The target was a ribbon-helix-helix domain-containing protein from Pseudomonadota.

Target sequence: MTDISSIYHPPVKRSVEIAGHKTSISLEPLFWDWLRKVAEEEGIPINALVARIDVERIGADNPPGLAGAIRQWLAARALGRHGG

Starting binder sequence: SSEARKRQLLEQLVNMAYALGVIEEVDLEGVGEMTREEAHELLREMGRMVERRYPSEKQRRRIKKRLREMREALDEAFDEVAADAQ

Predicted structure:
Amino acid sequence: MTDISSIYHPPVKRSVEIAGHKTSISLEPLFWDWLRKVAEEEGIPINALVARIDVERIGADNPPGLAGAIRQWLAARALGRHGG
Amino acid sequence: SSEARKRQLLEQLVNMAYALGVIEEVDLEGVGEMTREEAHELLREMGRMVERRYPSEKQRRRIKKRLREMREALDEAFDEVAADAQ
Repeated sequence: MTDISSIYHPPVKRSVEIAGHKTSISLEPLFWDWLRKVAEEEGIPINALVARIDVERIGADNPPGLAGAIRQWLAARALGRHGG
Repeated sequence: SSEARKRQLLEQLVNMAYALGVIEEVDLEGVGEMTREEAHELLREMGRMVERRYPSEKQRRRIKKRLREMREALDEAFDEVAADAQ
């Protein structure tokens, strides 16, 4: 059970490596937990899911940063607007 | 260790292949056994997928750059493992 104070938290920065390059992702713990949960549901490593979102992101006309893309991807999936 | 670095890069290669739709599942068990030749073949398949499935010139260019950088990092890691074995 999540109380209201646990959903509001500053971003937490974590380093990930994608295609041989280190990058930093700053996400609030709620979004880190959500991303981890989706990766578990899809049966893939979290870094595979991040790589997928990154590839989709760079095709947008005005791509957000990776952290923003992750938030948008998670929200779109939850709202049923995820096209693939 | 050079073996650990090679394994990390091979895991990233498999994750990227998944991201590009070349493979539908990610199984990292045994990934450290992938040979240089197998890694290069997977990279070539990924390059063909990029050309076939991604209509945006900008997206294709950015992905191809990542693939080249991945190949360079993998070749360096394979070379280091070979050097350590001498």

Every structure and outcome below came from computation, and none was measured in an experiment.

## Design 1: position 5

Swapping R to K at position 5, in the binder's first helix, was predicted to be harmful. R5 had formed a salt bridge with target E17, whereas K5 found no lasting partner. Binder Q12 also lost its hydrogen bond to the backbone of target A19, and binder E69 let go of target H21. Lysine keeps the charge, but its shorter reach and single amino group may have served less well than arginine's broad guanidinium. The starting binder remained the parent sequence.

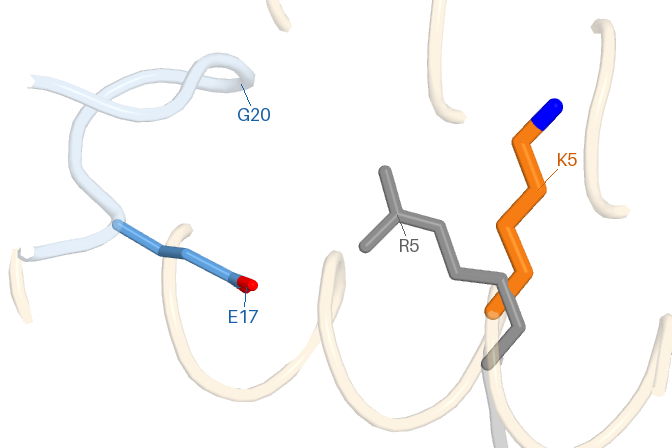
R to K at position 5 near target E17 and G20, with the old side chain in gray, the new one in orange and target residues in blue. Throughout, dashed lines are the polar contacts of just the one model drawn; only those that persist from model to model count as bonds in the text.

## Design 2: positions 5, 12 and 16

Three swaps in the first helix, R to E at position 5, Q to E at position 12 and M to Y at position 16, had a negative predicted effect. The salt bridge to target E17 disappeared, and E12 set a negative charge beside that residue, where Q12 had offered a hydrogen bond. Y16 reached target I18, A19 and V55, a mostly nonpolar patch that M16 had not held. Charge repulsion may have outweighed the added packing, though the swaps were not separated. None was kept.

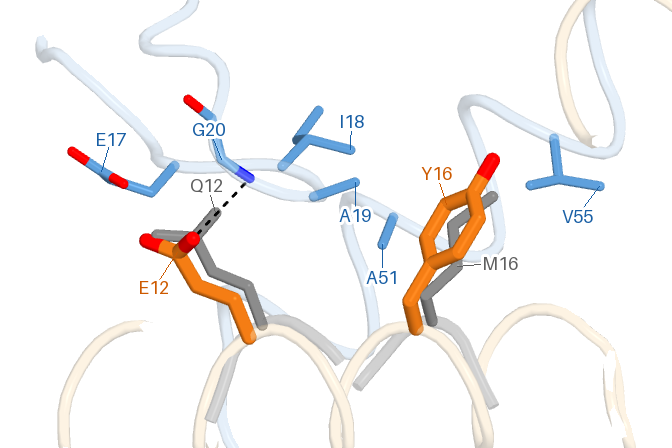
Q to E at position 12 and M to Y at position 16, with target E17, I18, A19, G20, A51 and V55.

## Design 3: position 12

Changing Q to N at position 12 was predicted to weaken binding greatly. Q12 had hydrogen bonded both to target E17 and to the backbone of target A19 and G20. N12 held on to E17 but lost the backbone bonds. Asparagine carries the same amide on a side chain one carbon shorter, which apparently could not span the gap in this pose. The parent sequence stood.

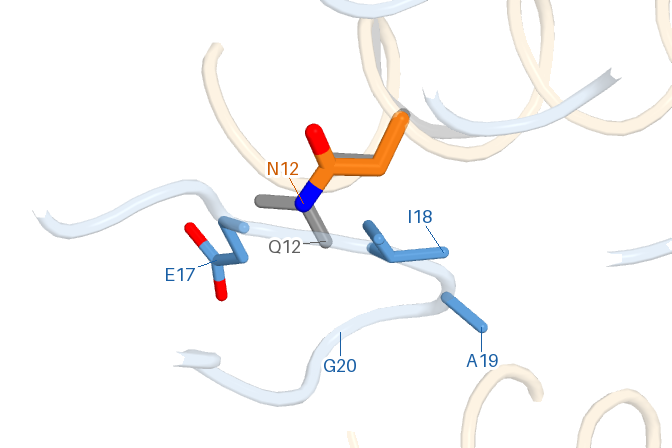
Q to N at position 12, with target E17, I18, A19 and G20.

## Design 4: positions 5, 69 and 70

Together, R to K at position 5, E to S at position 69 and M to L at position 70 were predicted to be harmless, with no clear gain. In the fourth helix, S69 preserved the hydrogen bond and packing with target H21, and L70 replaced methionine against target A19. K5 again lacked the salt bridge, while binder Y18 gained a hydrogen bond to target R52. Since K5 alone had done worse, the other swaps seemed to offset it, although the contacts did not clearly show how. The design was not adopted.

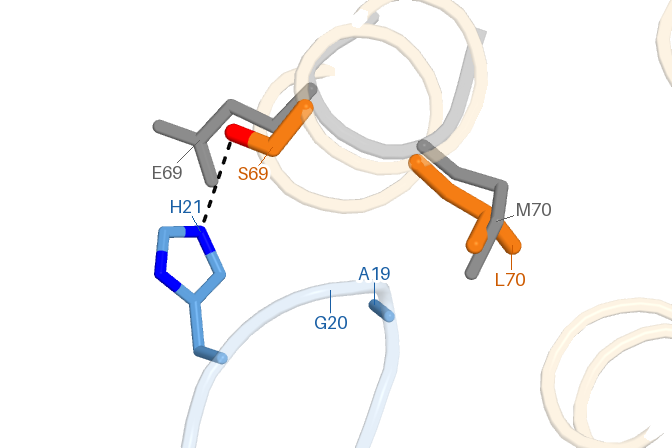
E to S at position 69 and M to L at position 70, with target A19, G20 and H21.

## Design 5: positions 12 and 28

Pairing Q to N at position 12 with L to G at position 28 was computed to be favorable. Glycine removed the second helix's contact with target P45, and the binder settled into a different pose. N12 now bonded to the backbone of target E17 and lay against target A51. Along the first helix, E11 met target P45, N15 hydrogen bonded to target R52 and M16 reached target A51, while Y18 left target I44 and A48.

Design 3 differed only in retaining L28, so the glycine accounted for the turnaround. Removing the leucine probably freed the first helix to sit where the shorter amide could work. This design became the parent sequence.

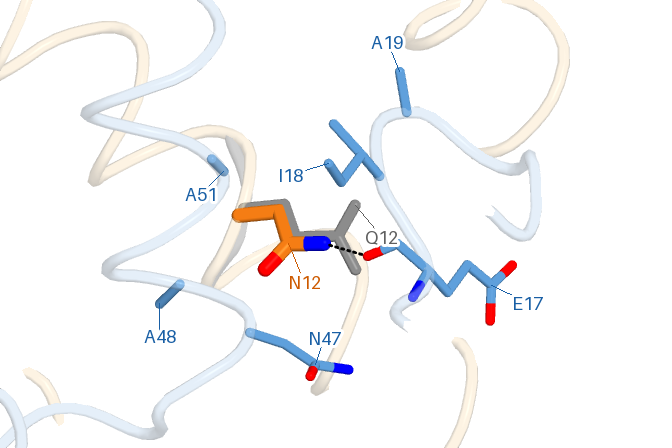
Q to N at position 12, with the old binder laid onto the new pose beside target E17, I18, A19, N47, A48 and A51.

## Design 6: positions 16 and 18

With M to L at position 16 and Y to E at position 18, the binder was far less likely to bind, by the model. M16 had rested against target A51 and Y18 against target R52, but the new design could not be placed reliably. Branched leucine may have fitted less well than flexible methionine, or glutamate may have been a poor substitute for the ring. Without a dependable structure neither could be blamed, and both were dropped.

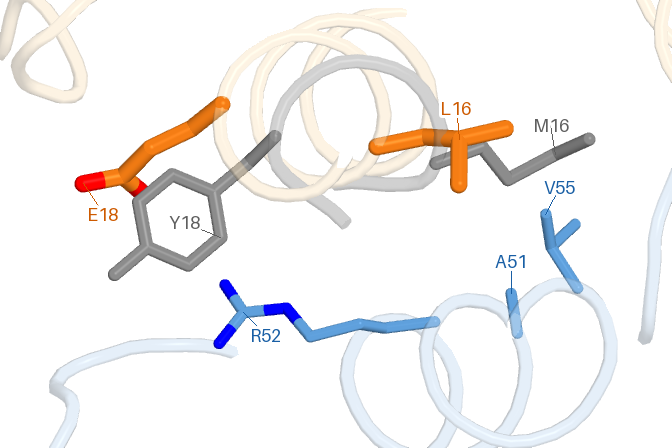
M to L at position 16 and Y to E at position 18, with target A51, R52 and V55.

## Design 7: position 59

The swap of Q to L at position 59, in the fourth helix, was computed to be strongly unfavorable. Q59 had hydrogen bonded to target D61 and the backbone of target G59. With leucine, no trustworthy binding arrangement emerged. A hydrocarbon side chain cannot make such bonds, which suggested that this edge of the site needed a polar partner. Q59 was retained.

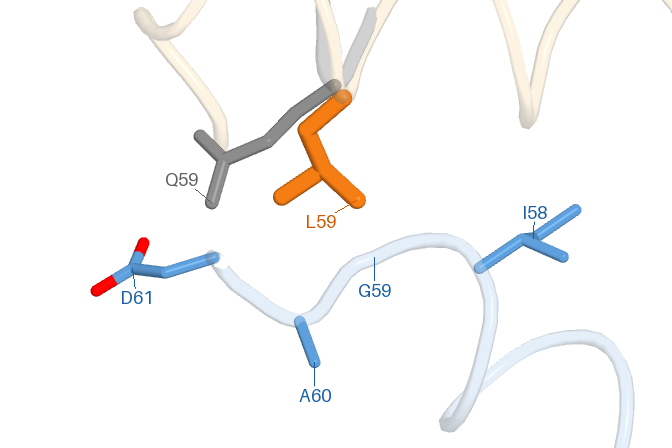
Q to L at position 59, laid onto the earlier pose beside target I58, G59, A60 and D61.

## Design 8: position 18

Replacing Y with L at position 18 was predicted to be helpful. Both side chains lay against target R52, so the differences appeared elsewhere. Binder Q8 reached target N47, binder N12 added a hydrogen bond to the backbone of target I18, and binder A19 met target V55. The smaller leucine may have let the first helix settle closer while still covering part of the arginine. L18 joined the parent sequence.

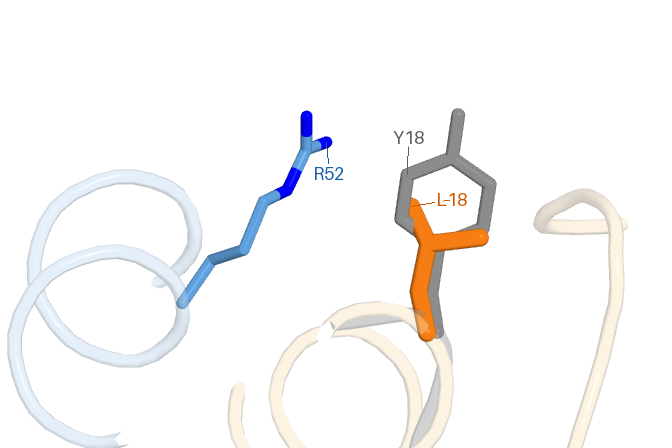
Y to L at position 18, with target R52.

## Design 9: position 5

On its own, R to E at position 5 had a large negative predicted effect. The salt bridge with target E17 was lost, and E5 made no persistent contact in its place. Reversing the charge turned an attractive partner for that glutamate into a repulsive one, the likely reason for the decline. The parent sequence kept its arginine.

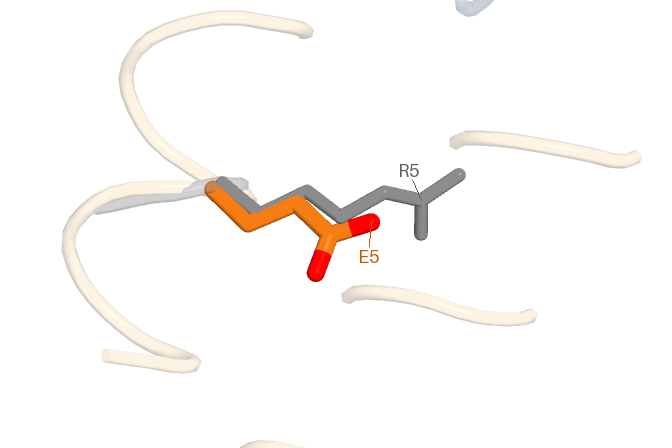
R to E at position 5, with the old binder laid onto the new pose and no target residue near enough to be drawn.

## Design 10: positions 12, 62 and 70

The combination of N to D at position 12, R to V at position 62 and M to L at position 70 was predicted to be very harmful. The pose moved, and D12 ended up beside the similarly charged target E17, without asparagine's bonds to the backbone of target E17, I18 and A48. V62 still touched target I58 but lacked arginine's backbone hydrogen bonds, while L70 stayed against target A19.

Aspartate was a plausible culprit, since its charged side chain cannot donate hydrogen bonds as an amide does, but it was not tested alone. The swaps were discarded.

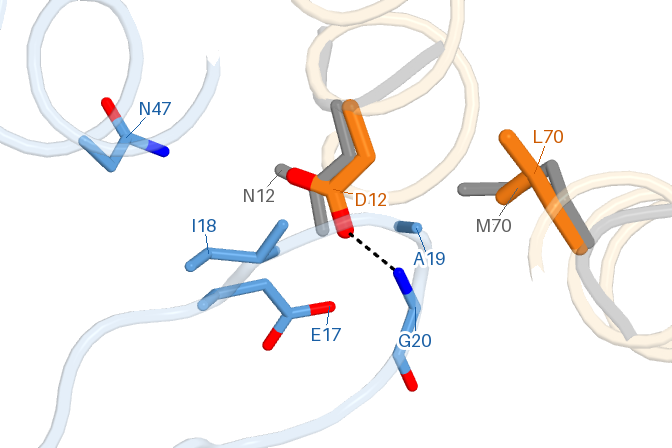
N to D at position 12 and M to L at position 70, with the old binder laid onto the new pose beside target E17, I18, A19, G20 and N47.

## Design 11: positions 12, 15 and 59

Swapping N to R at position 12, N to W at position 15 and Q to N at position 59 was predicted to weaken binding sharply. R12 gained a salt bridge with target E17, and W15 spread over target I44, A48 and R52, but the hydrogen bond from position 15 to R52 was gone. N59 bonded to the backbone of target I58 instead of target G59 and D61, and binder R62 lost its backbone bonds. Broader contact did not seem to repay the disturbed hydrogen bonding, and the parent sequence was unchanged.

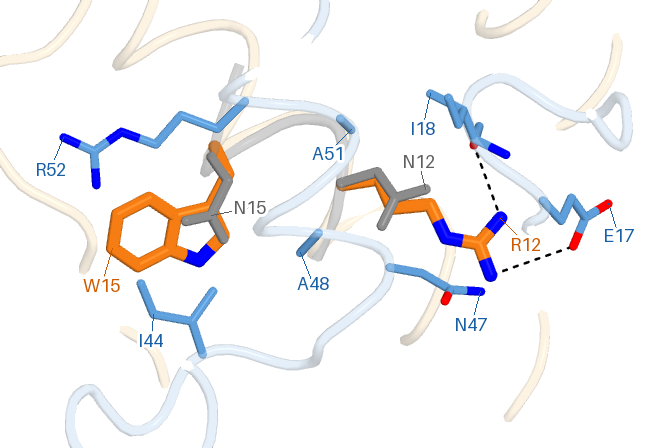
N to R at position 12 and N to W at position 15, with target E17, I18, I44, N47, A48, A51 and R52.

## Design 12: positions 19 and 69

A to L at position 19 together with E to D at position 69 was computed to be highly unfavorable. Binder L19 kept alanine's contacts with target R52 and V55 and extended to target E56. D69 hydrogen bonded to target H21, which E69 had only grazed. However, binder Q8 left target N47, N12 lost its bond to the backbone of target I18, and L18 parted from target R52. This pattern suggested that the bulkier L19 had propped the first helix away, though D69 might also have contributed. Neither swap was kept.

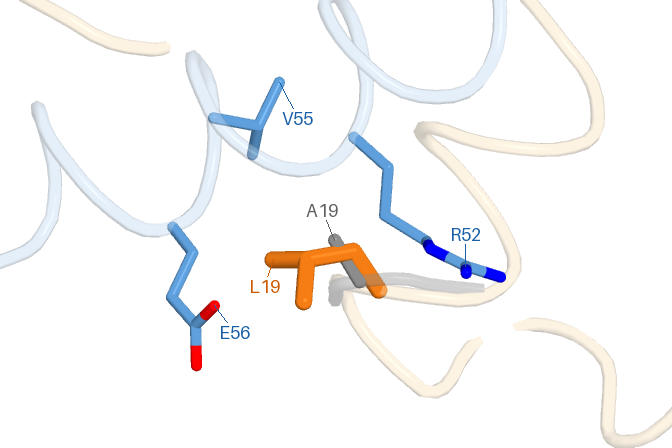
A to L at position 19, with target R52, V55 and E56.

## Design 13: positions 8, 12 and 24

For Q to D at position 8, N to Q at position 12 and E to D at position 24, the predicted effect was positive. The restored Q12 hydrogen bonded to the backbone of target E17 and A19 while staying against target A51. D8 only brushed target P45 and N47, which Q8 had contacted more firmly, and loop position 24 stayed clear of the target before and after. The longer amide may have suited the shifted pose, but the contacts did not establish which swap mattered. All three entered the parent sequence.

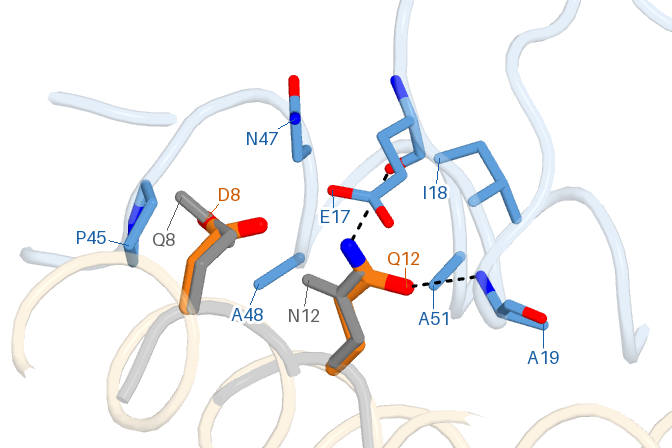
N to Q at position 12 and Q to D at position 8, with target E17, I18, A19, P45, N47, A48 and A51.

## Design 14: positions 19, 59 and 62

A design carrying A to H at position 19, Q to Y at position 59 and R to E at position 62 was much less likely to bind, by the model. No reliable complex was obtained. The swaps put a ring where alanine had fitted against target R52 and V55, removed the amide that bonded to target G59 and D61, and placed an acid near a loop already carrying target D61. Any of these could have been responsible, and none was carried forward.

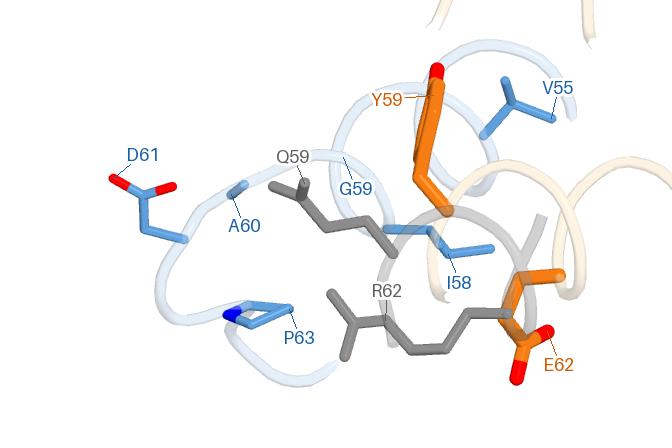
Q to Y at position 59 and R to E at position 62, with target V55, I58, G59, A60, D61 and P63.

## Design 15: positions 5, 62 and 69

R to H at position 5, R to L at position 62 and E to M at position 69 were together computed to be about neutral. H5 traded the salt bridge for a hydrogen bond to target E17. L62 gave up arginine's backbone bonds but still covered target I58, and M69 lay across target A19 and H21. Binder Q59 lost target D61 and picked up the backbone of target I58. Alternative contacts apparently made up for those lost, and the parent sequence stayed.

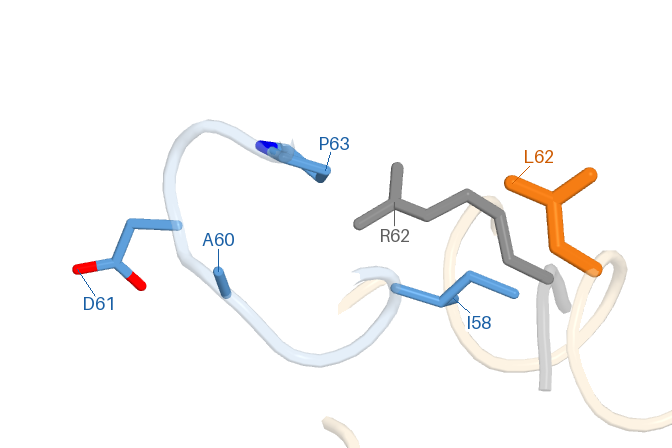
R to L at position 62, with target I58, A60, D61 and P63.

## Design 16: position 18

Changing L to D at position 18 was predicted to leave binding much as it was. D18 stayed against target R52 and added a salt bridge to it. Meanwhile, binder N15 lost its hydrogen bond to R52, and binder A19 moved from target V55 toward E56. The new charge pair thus seemed to replace existing interactions rather than add to them. L18 was retained.

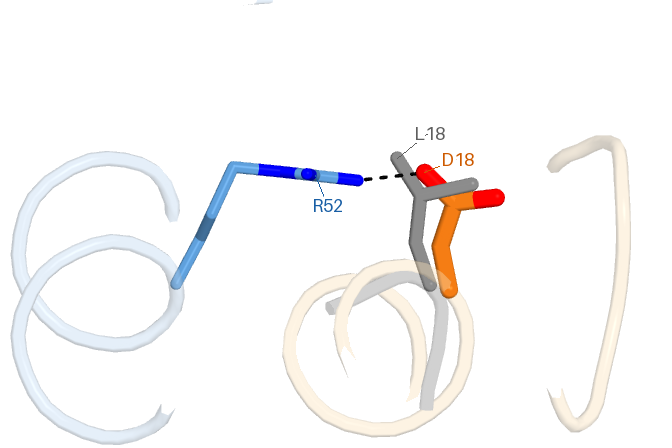
L to D at position 18, with target R52.

## Design 17: positions 11 and 62

The swaps E to Q at position 11 and R to Y at position 62 had no appreciable predicted effect. Q11 rested against target P45 as glutamate had, suggesting that the charge mattered little there. Y62 kept contact with target I58 and hydrogen bonded to target D54 and R57 instead of the backbone of I58 and A60. Binder Q59 again found the backbone of target I58, leaving G59 and D61. This alternative network did not displace the parent sequence.

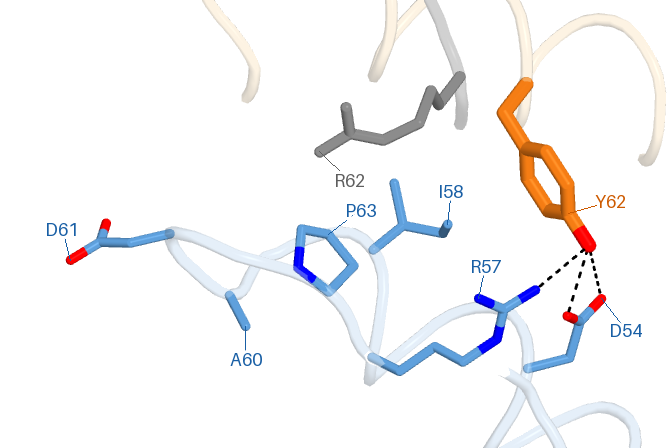
R to Y at position 62, with target D54, R57, I58, A60, D61 and P63.

## Design 18: positions 12 and 69

Combining Q to Y at position 12 with E to D at position 69 was predicted to be severely harmful. The model gave no dependable placement for the binder. Tyrosine may have been too bulky for the space where Q12 had bonded to the backbone of target E17 and A19. D69, replacing a glutamate that touched target H21, had also appeared in the unfavorable design 12, so its role remained unresolved. Both swaps were dropped.

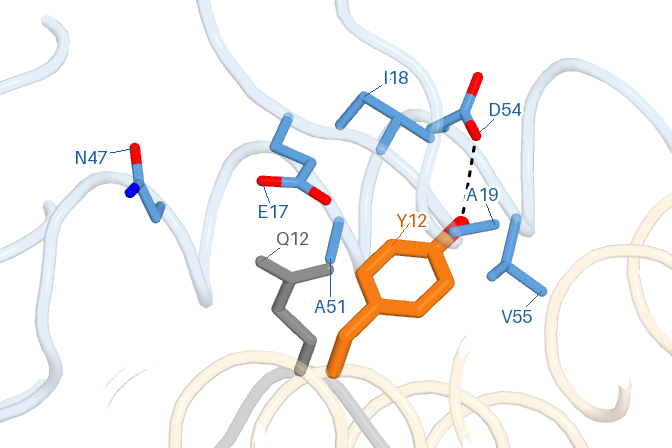
Q to Y at position 12, with target E17, I18, A19, N47, A51, D54 and V55.

## The final design and what the target favored

Design 13 was the best overall, with a confidently modelled interface and a large predicted improvement over the start. It carried Q to D at position 8, Y to L at position 18, E to D at position 24 and L to G at position 28, while position 12 had returned to glutamine.

Final binder sequence: SSEARKRDLLEQLVNMALALGVIDEVDGEGVGEMTREEAHELLREMGRMVERRYPSEKQRRRIKKRLREMREALDEAFDEVAADAQ

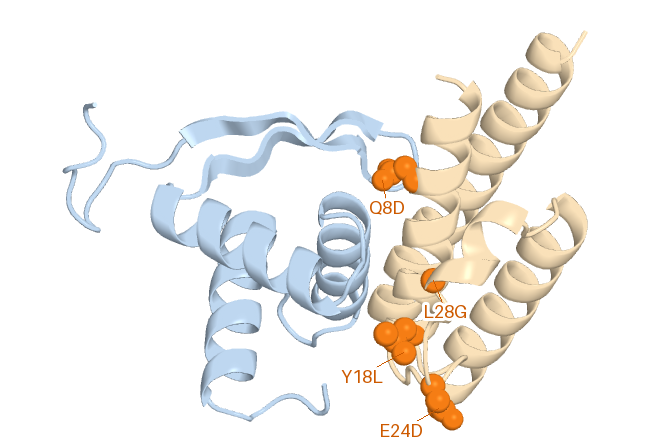
The final complex, with the target in pale blue, the binder in pale orange and the side chains that differ from the start as orange spheres.

Along the target's strand, the predictions favored arginine at binder position 5 to pair with target E17, and a neutral amide at position 12 to bond to the backbone. Glutamine served in both poses, while asparagine did well only alongside G28. Designs with an acid at either position, or with arginine or tyrosine at 12, fared worse.

Against the target's helix, the favored binder offered N15 as a hydrogen bond partner for target R52, and M16, A19 and L20 as nonpolar cover for target A51 and V55. Position 18 did better with leucine than with tyrosine, and aspartate matched leucine. Position 19 appeared best left small, although larger residues were tried only in combinations.

In the binder's fourth helix, the predictions favored keeping Q59 for hydrogen bonds to the target's backbone and avoiding leucine there. R62, I63 and R66 surrounded target I58, with R66 also forming a salt bridge to target D54, though positions 63 and 66 were never varied. Position 62 tolerated leucine or tyrosine and position 69 serine or methionine, each alongside other swaps. Overall, the model favored well-placed hydrogen bond donors and compact nonpolar side chains, and added bulk or acids near target E17 were the main things to avoid.